Scientist: The target is arsenate reductase from Bacillota, and the binder is a nanobody.

The target sequence is: MKETLFIGYPKCSTCQKAYQALENLGIHATYRDITKDNPTKEEIQSWIDQGVSLDKLFNTSGMKYRELNVKEKRQSASQKELIELLASDGMLVKRPIVIQGDTIIVGKKEKEYALLEKA

The starting nanobody is: EVQLVESGGRLVRTGGSLRLSCAASGFTFRRAHLGWFRQAPGKEREVVAAIFARDGRTWHADFVKGRFTISRDNAKNTVYLQMNSLKPEDTAVYYCAALASVNGSAADFYWGQGTQVTVSS

Where do they meet?

Colleague: At a site made of the target's D49 to G51, a loop and strand from D102 to I104, and a helix and loop spanning K111 to K118. Numbering runs sequentially along each chain, with no antibody scheme. All structures and outcomes here are computed predictions, not assay results. Each variant is compared with the best design so far, the parent sequence.

Scientist: Is predicted binding better after the nanobody swaps H33→F and F52→L?

Colleague: No, it's worse. In the parent, H33 in CDR1 rests against the target's E117, while F52 in CDR2 lies along target residues L115 to K118. The variant has no reliable pose, and neither swap can be singled out.

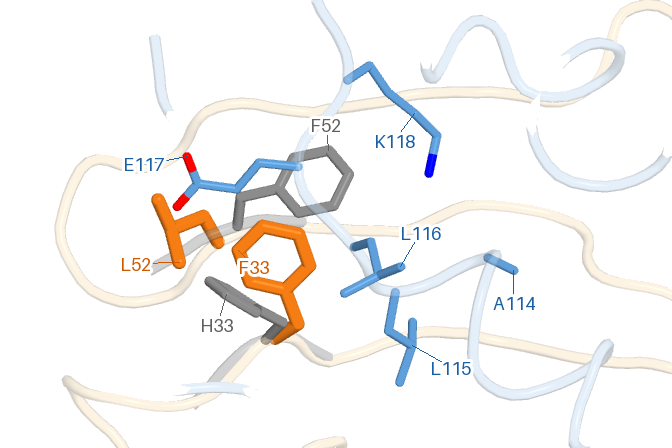
H33→F and F52→L, overlaid on the parent's pose, with old side chains gray, new ones orange and target residues A114 to K118 blue. Dashes in these pictures mark polar contacts in a single prediction; only those that persist from model to model count as bonds in the text.

Scientist: Would G35→A bind better or worse than the parent sequence?

Colleague: Worse, by prediction. G35 in CDR1 only grazes the target's L115, and with alanine the nanobody can't be placed confidently. There may be no room for even a methyl group.

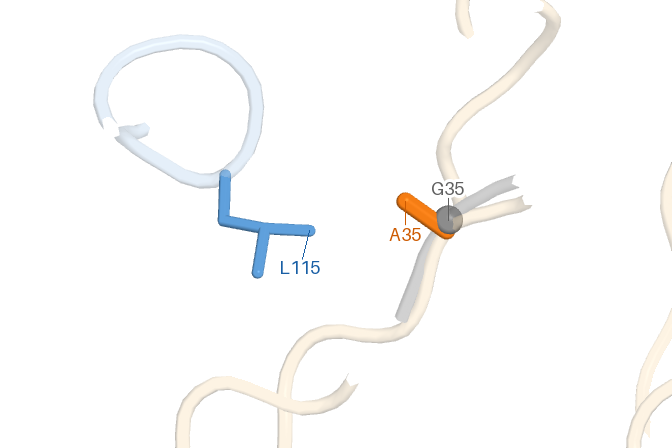
G35→A beside the target's L115.

Scientist: Is the binder improved by G35→L?

Colleague: It appears not; predicted binding worsens. Again the pose is uncertain. Both replacements add bulk, which suggests that glycine leaves space for the target's L115.

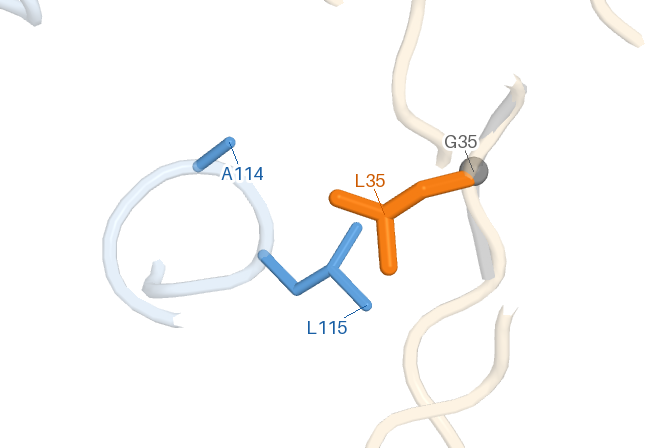
G35→L, overlaid on the parent's pose, near target residues A114 and L115.

Scientist: Does H33→L reduce the hold on the target?

Colleague: Yes, the modelled hold is reduced, and no dependable pose emerges. Histidine puts a polar ring against the target's E117. Leucine can't hydrogen-bond through its side chain, so it is plausibly a poorer neighbour for that carboxylate.

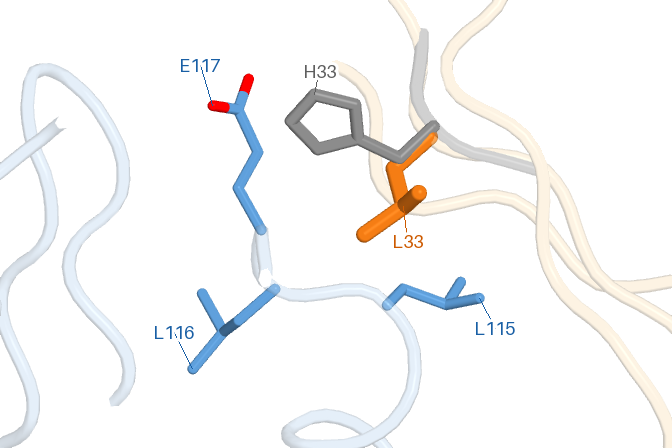
H33→L, overlaid on the parent's pose, with target residues L115 to E117.

Scientist: Does R57→K gain or lose affinity?

Colleague: Neither; predicted affinity is about the same, and the parent stays. R57 in CDR2 just brushes the target's K118 and A119. Lysine keeps the charge and makes no lasting contact, so there seems little to lose.

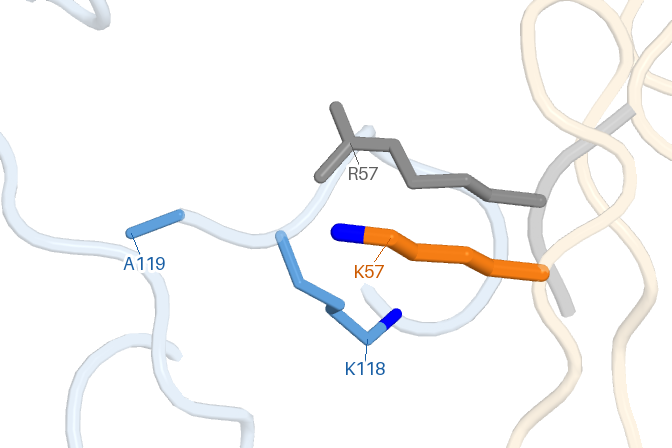
R57→K near the target's K118 and A119.

Scientist: Is binding better after S105→L and F109→V?

Colleague: Better, yes, as predicted, and both CDR3 swaps enter the parent sequence. Serine hardly reaches the target's Q50 and G51, whereas leucine settles against them. Valine keeps phenylalanine's contacts with target E112 and L115 using less bulk, and the binder's A106 now meets target I104. The loop may fit more snugly, but the credit belongs to the pair.

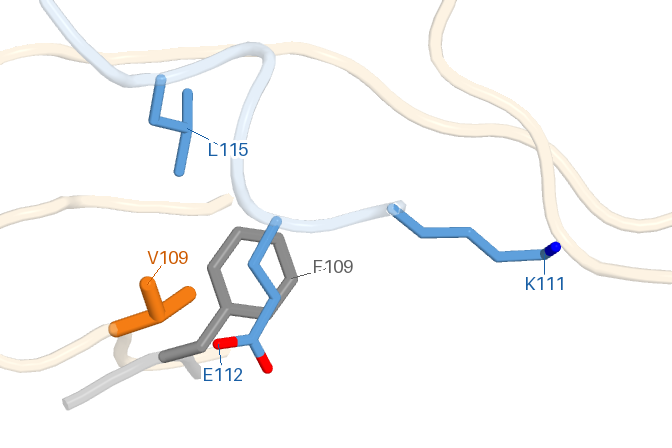
F109→V with target residues K111, E112 and L115.

Scientist: Would R54→L with L105→P bind better or worse?

Colleague: Worse than the parent, in the prediction. Replacing R54 in CDR2 removes a positive charge near the target's K2, which ought to be harmless. But proline touches only target Q50, giving up G51, and the binder's A106 loses target I104, although framework F37 gains contact with target K111. Proline may constrain CDR3 awkwardly, though this variant doesn't isolate it.

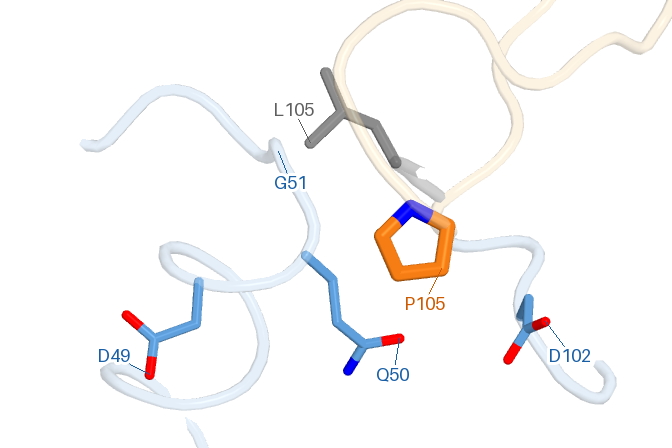
L105→P near target residues D49, Q50, G51 and D102.

Scientist: Is the binder improved by H33→N?

Colleague: It appears so; computed binding improves, and N33 is carried forward. Where histidine simply leans on the target's E117, asparagine hydrogen-bonds to both E117 and the backbone of target L115. Its amide can donate and accept hydrogen bonds, which probably suits this polar spot in a way leucine cannot.

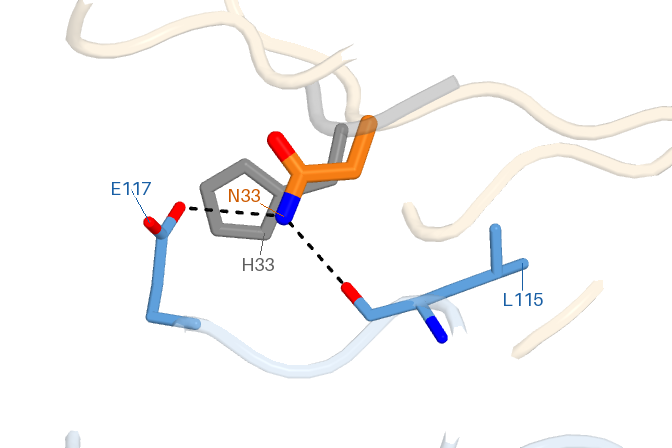
H33→N with the target's L115 and E117.

Scientist: Does N33→S loosen the hold?

Colleague: Yes, the predicted hold is weaker. Both hydrogen bonds disappear, and serine only skims the target's L115 and E117. Being polar is apparently not enough; the side chain also needs suitable reach and geometry.

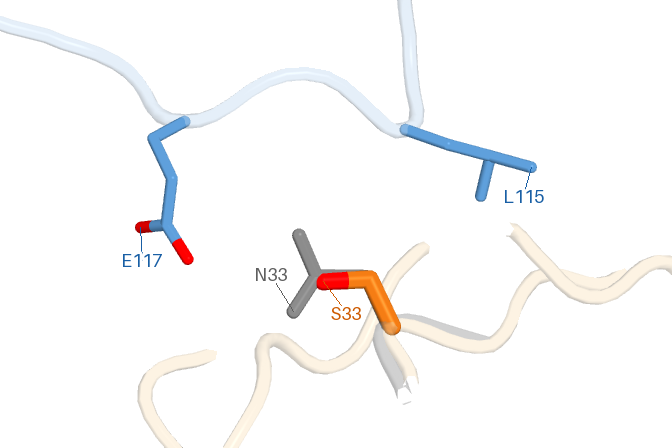
N33→S with the target's L115 and E117.

Scientist: Does A107→Q gain or lose affinity?

Colleague: Neither; expected affinity is roughly conserved, so alanine stays. Both residues make a backbone-to-backbone hydrogen bond with the target's D102 and sit against its T103. Glutamine adds packing with D102 and a hydrogen bond to T103. Perhaps the cost of ordering a flexible side chain and stripping its water cancels that gain.

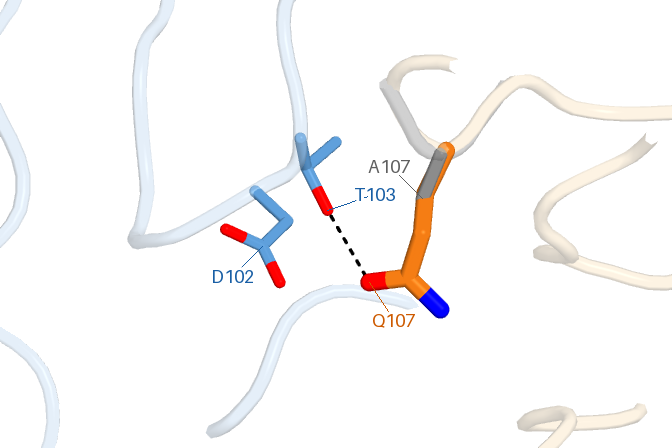
A107→Q beside target residues D102 and T103.

Scientist: Is binding better after L99→H and A107→D?

Colleague: No, it's predicted to be far worse. The parent's L99, in CDR3, nestles among the target's T103, L115 and L116, and its A107 lies beside the target's acidic D102. The variant has no trustworthy pose. A polar ring in a greasy patch could hurt, as could an acid beside an acid, and the two can't be separated here.

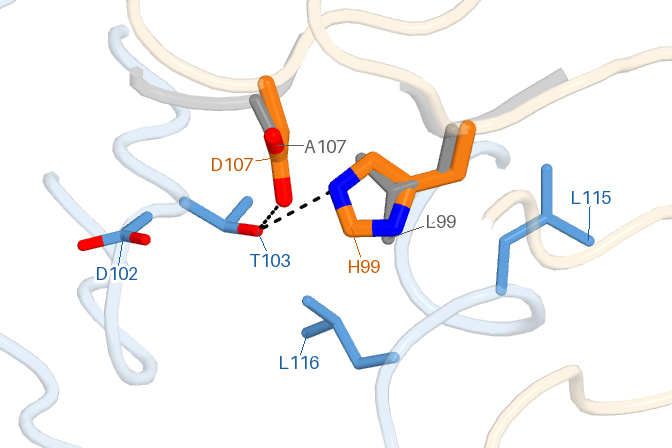
L99→H and A107→D with target residues D102, T103, L115 and L116.

Scientist: Would R57→T bind better or worse?

Colleague: Neither; it's modelled as about the same, and arginine remains. Neither side chain keeps a stable contact with the target. Together with the lysine variant, that suggests position 57 contributes little.

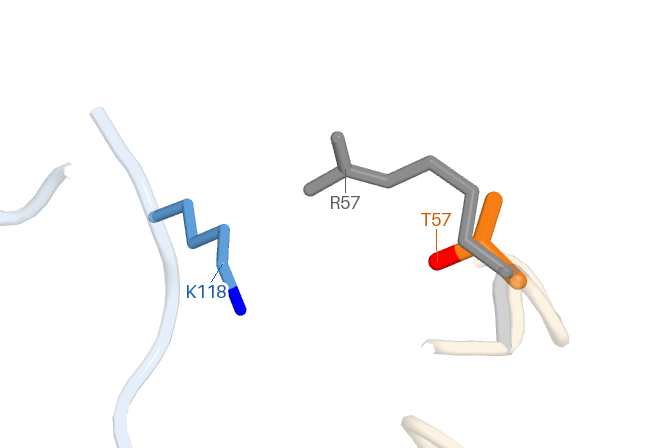
R57→T near the target's K118.

Scientist: Is the binder improved by D108→R?

Colleague: It appears so; predicted binding is stronger, and R108 joins the parent sequence. The CDR3 aspartate sits close to the target's E112, putting two negative charges together. Arginine makes no persistent contact, so the benefit probably comes from relieving repulsion.

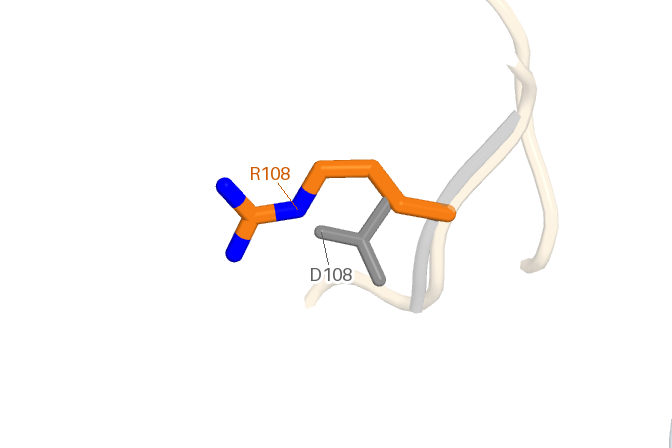
D108→R, with no target residue close enough to be drawn.

Scientist: Do N33→K and L99→V reduce the hold?

Colleague: Yes, the computed hold is greatly reduced, and the pose becomes uncertain. Lysine might seem a match for the target's E117, but it replaces the compact amide that bonds to both that residue and the target's L115 backbone. Valine is shorter than leucine and may fall short of target T103, L115 and L116. Either swap, or both, could be responsible.

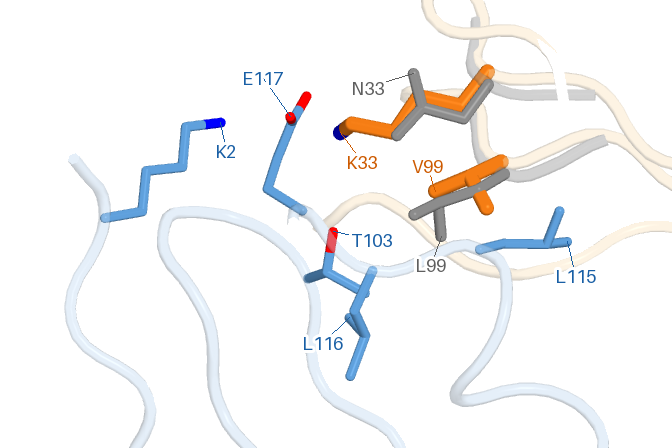
N33→K and L99→V with target residues K2, T103 and L115 to E117.

Scientist: Does L99→F gain or lose affinity?

Colleague: It loses a great deal of predicted affinity. No convincing pose shows what happens, but phenylalanine is still hydrophobic, so shape is the likely issue. Its broad, rigid ring may not fit where leucine sits among the target's T103, L115 and L116.

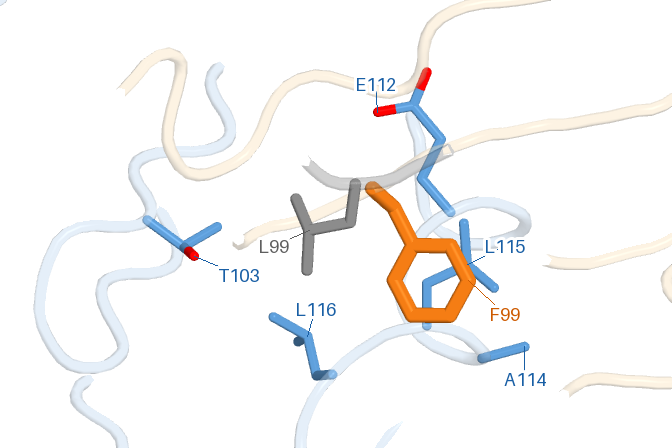
L99→F, overlaid on the parent's pose, with target residues T103, E112 and A114 to L116.

Scientist: Is binding better after A106→F?

Colleague: No, the prediction is worse. Alanine contacts the target's Q50 and I104, and its backbone hydrogen-bonds to that of Q50. Phenylalanine keeps all this and also reaches target W47, D102 and T103. The contacts don't explain the loss; touching more of the target is no guarantee of improvement.

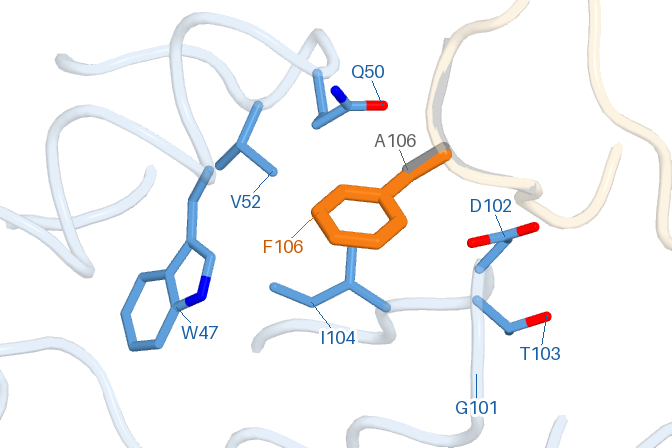
A106→F among target residues including W47, Q50 and D102 to I104.

Scientist: Would F52→Y with A106→P bind better or worse?

Colleague: Far worse than the parent, by prediction. Tyrosine keeps the contact with target L115, adds E117 and K118, and hydrogen-bonds to K118 and the target's A114 backbone. The binder's W59 also picks up target L25. But proline has no backbone NH, and position 106 loses its hydrogen bond to target Q50 and trades target I104 for G51.

Elsewhere, the binder's L105 comes off target Q50, its A107 loses a backbone bond to target I104, and its W111 loses a hydrogen bond to target E112. Disruption around CDR3 may outweigh tyrosine's new contacts, though neither swap is tested alone.

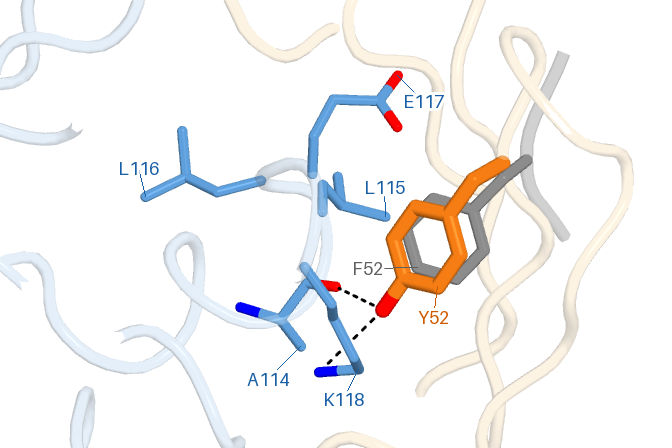
F52→Y with target residues A114 to K118.

Scientist: Which design comes out best overall?

Colleague: The one carrying H33→N, S105→L, D108→R and F109→V. It is predicted to bind far better than the start, with a confidently modelled interface.

Its sequence is: EVQLVESGGRLVRTGGSLRLSCAASGFTFRRANLGWFRQAPGKEREVVAAIFARDGRTWHADFVKGRFTISRDNAKNTVYLQMNSLKPEDTAVYYCAALASVNGLAARVYWGQGTQVTVSS

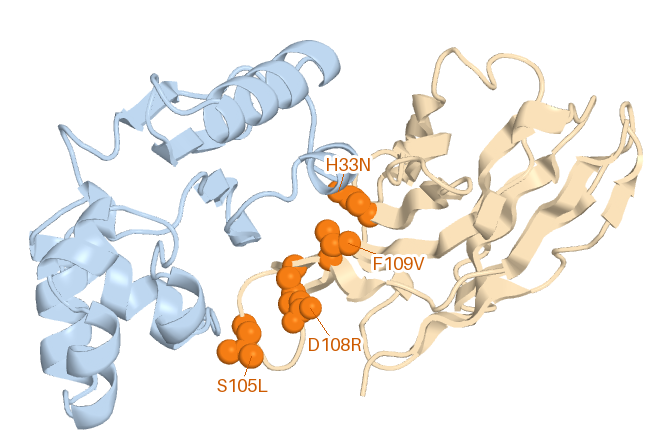
The whole final complex, with the target pale blue, the binder pale orange and side chains that differ from the start as orange spheres.

Scientist: What does this target want from a binder?

Colleague: The predictions favor closely fitted hydrophobic side chains around the target's L115, supplied by the binder's F37, F52, L99 and V109, with glycine at 35 apparently leaving room. Beside that patch they favor asparagine at 33, bonding to the target's E117 and L115 backbone.

In CDR3, they favor a backbone free to hydrogen-bond: A106 with target Q50, and A107 with target D102 and I104. Leucine at 105, favored jointly with valine at 109, covers target Q50 and G51. The framework takes part too, with E44 forming a salt bridge to target K111, V47 against target A114, and W111 bonding to target E112.

They disfavor added bulk at binder position 35, phenylalanine at 99 or 106, leucine or serine at 33, and aspartate at 108 near the target's E112. Proline at 105 or 106 and histidine or valine at 99 also look risky, though that evidence comes only from paired swaps.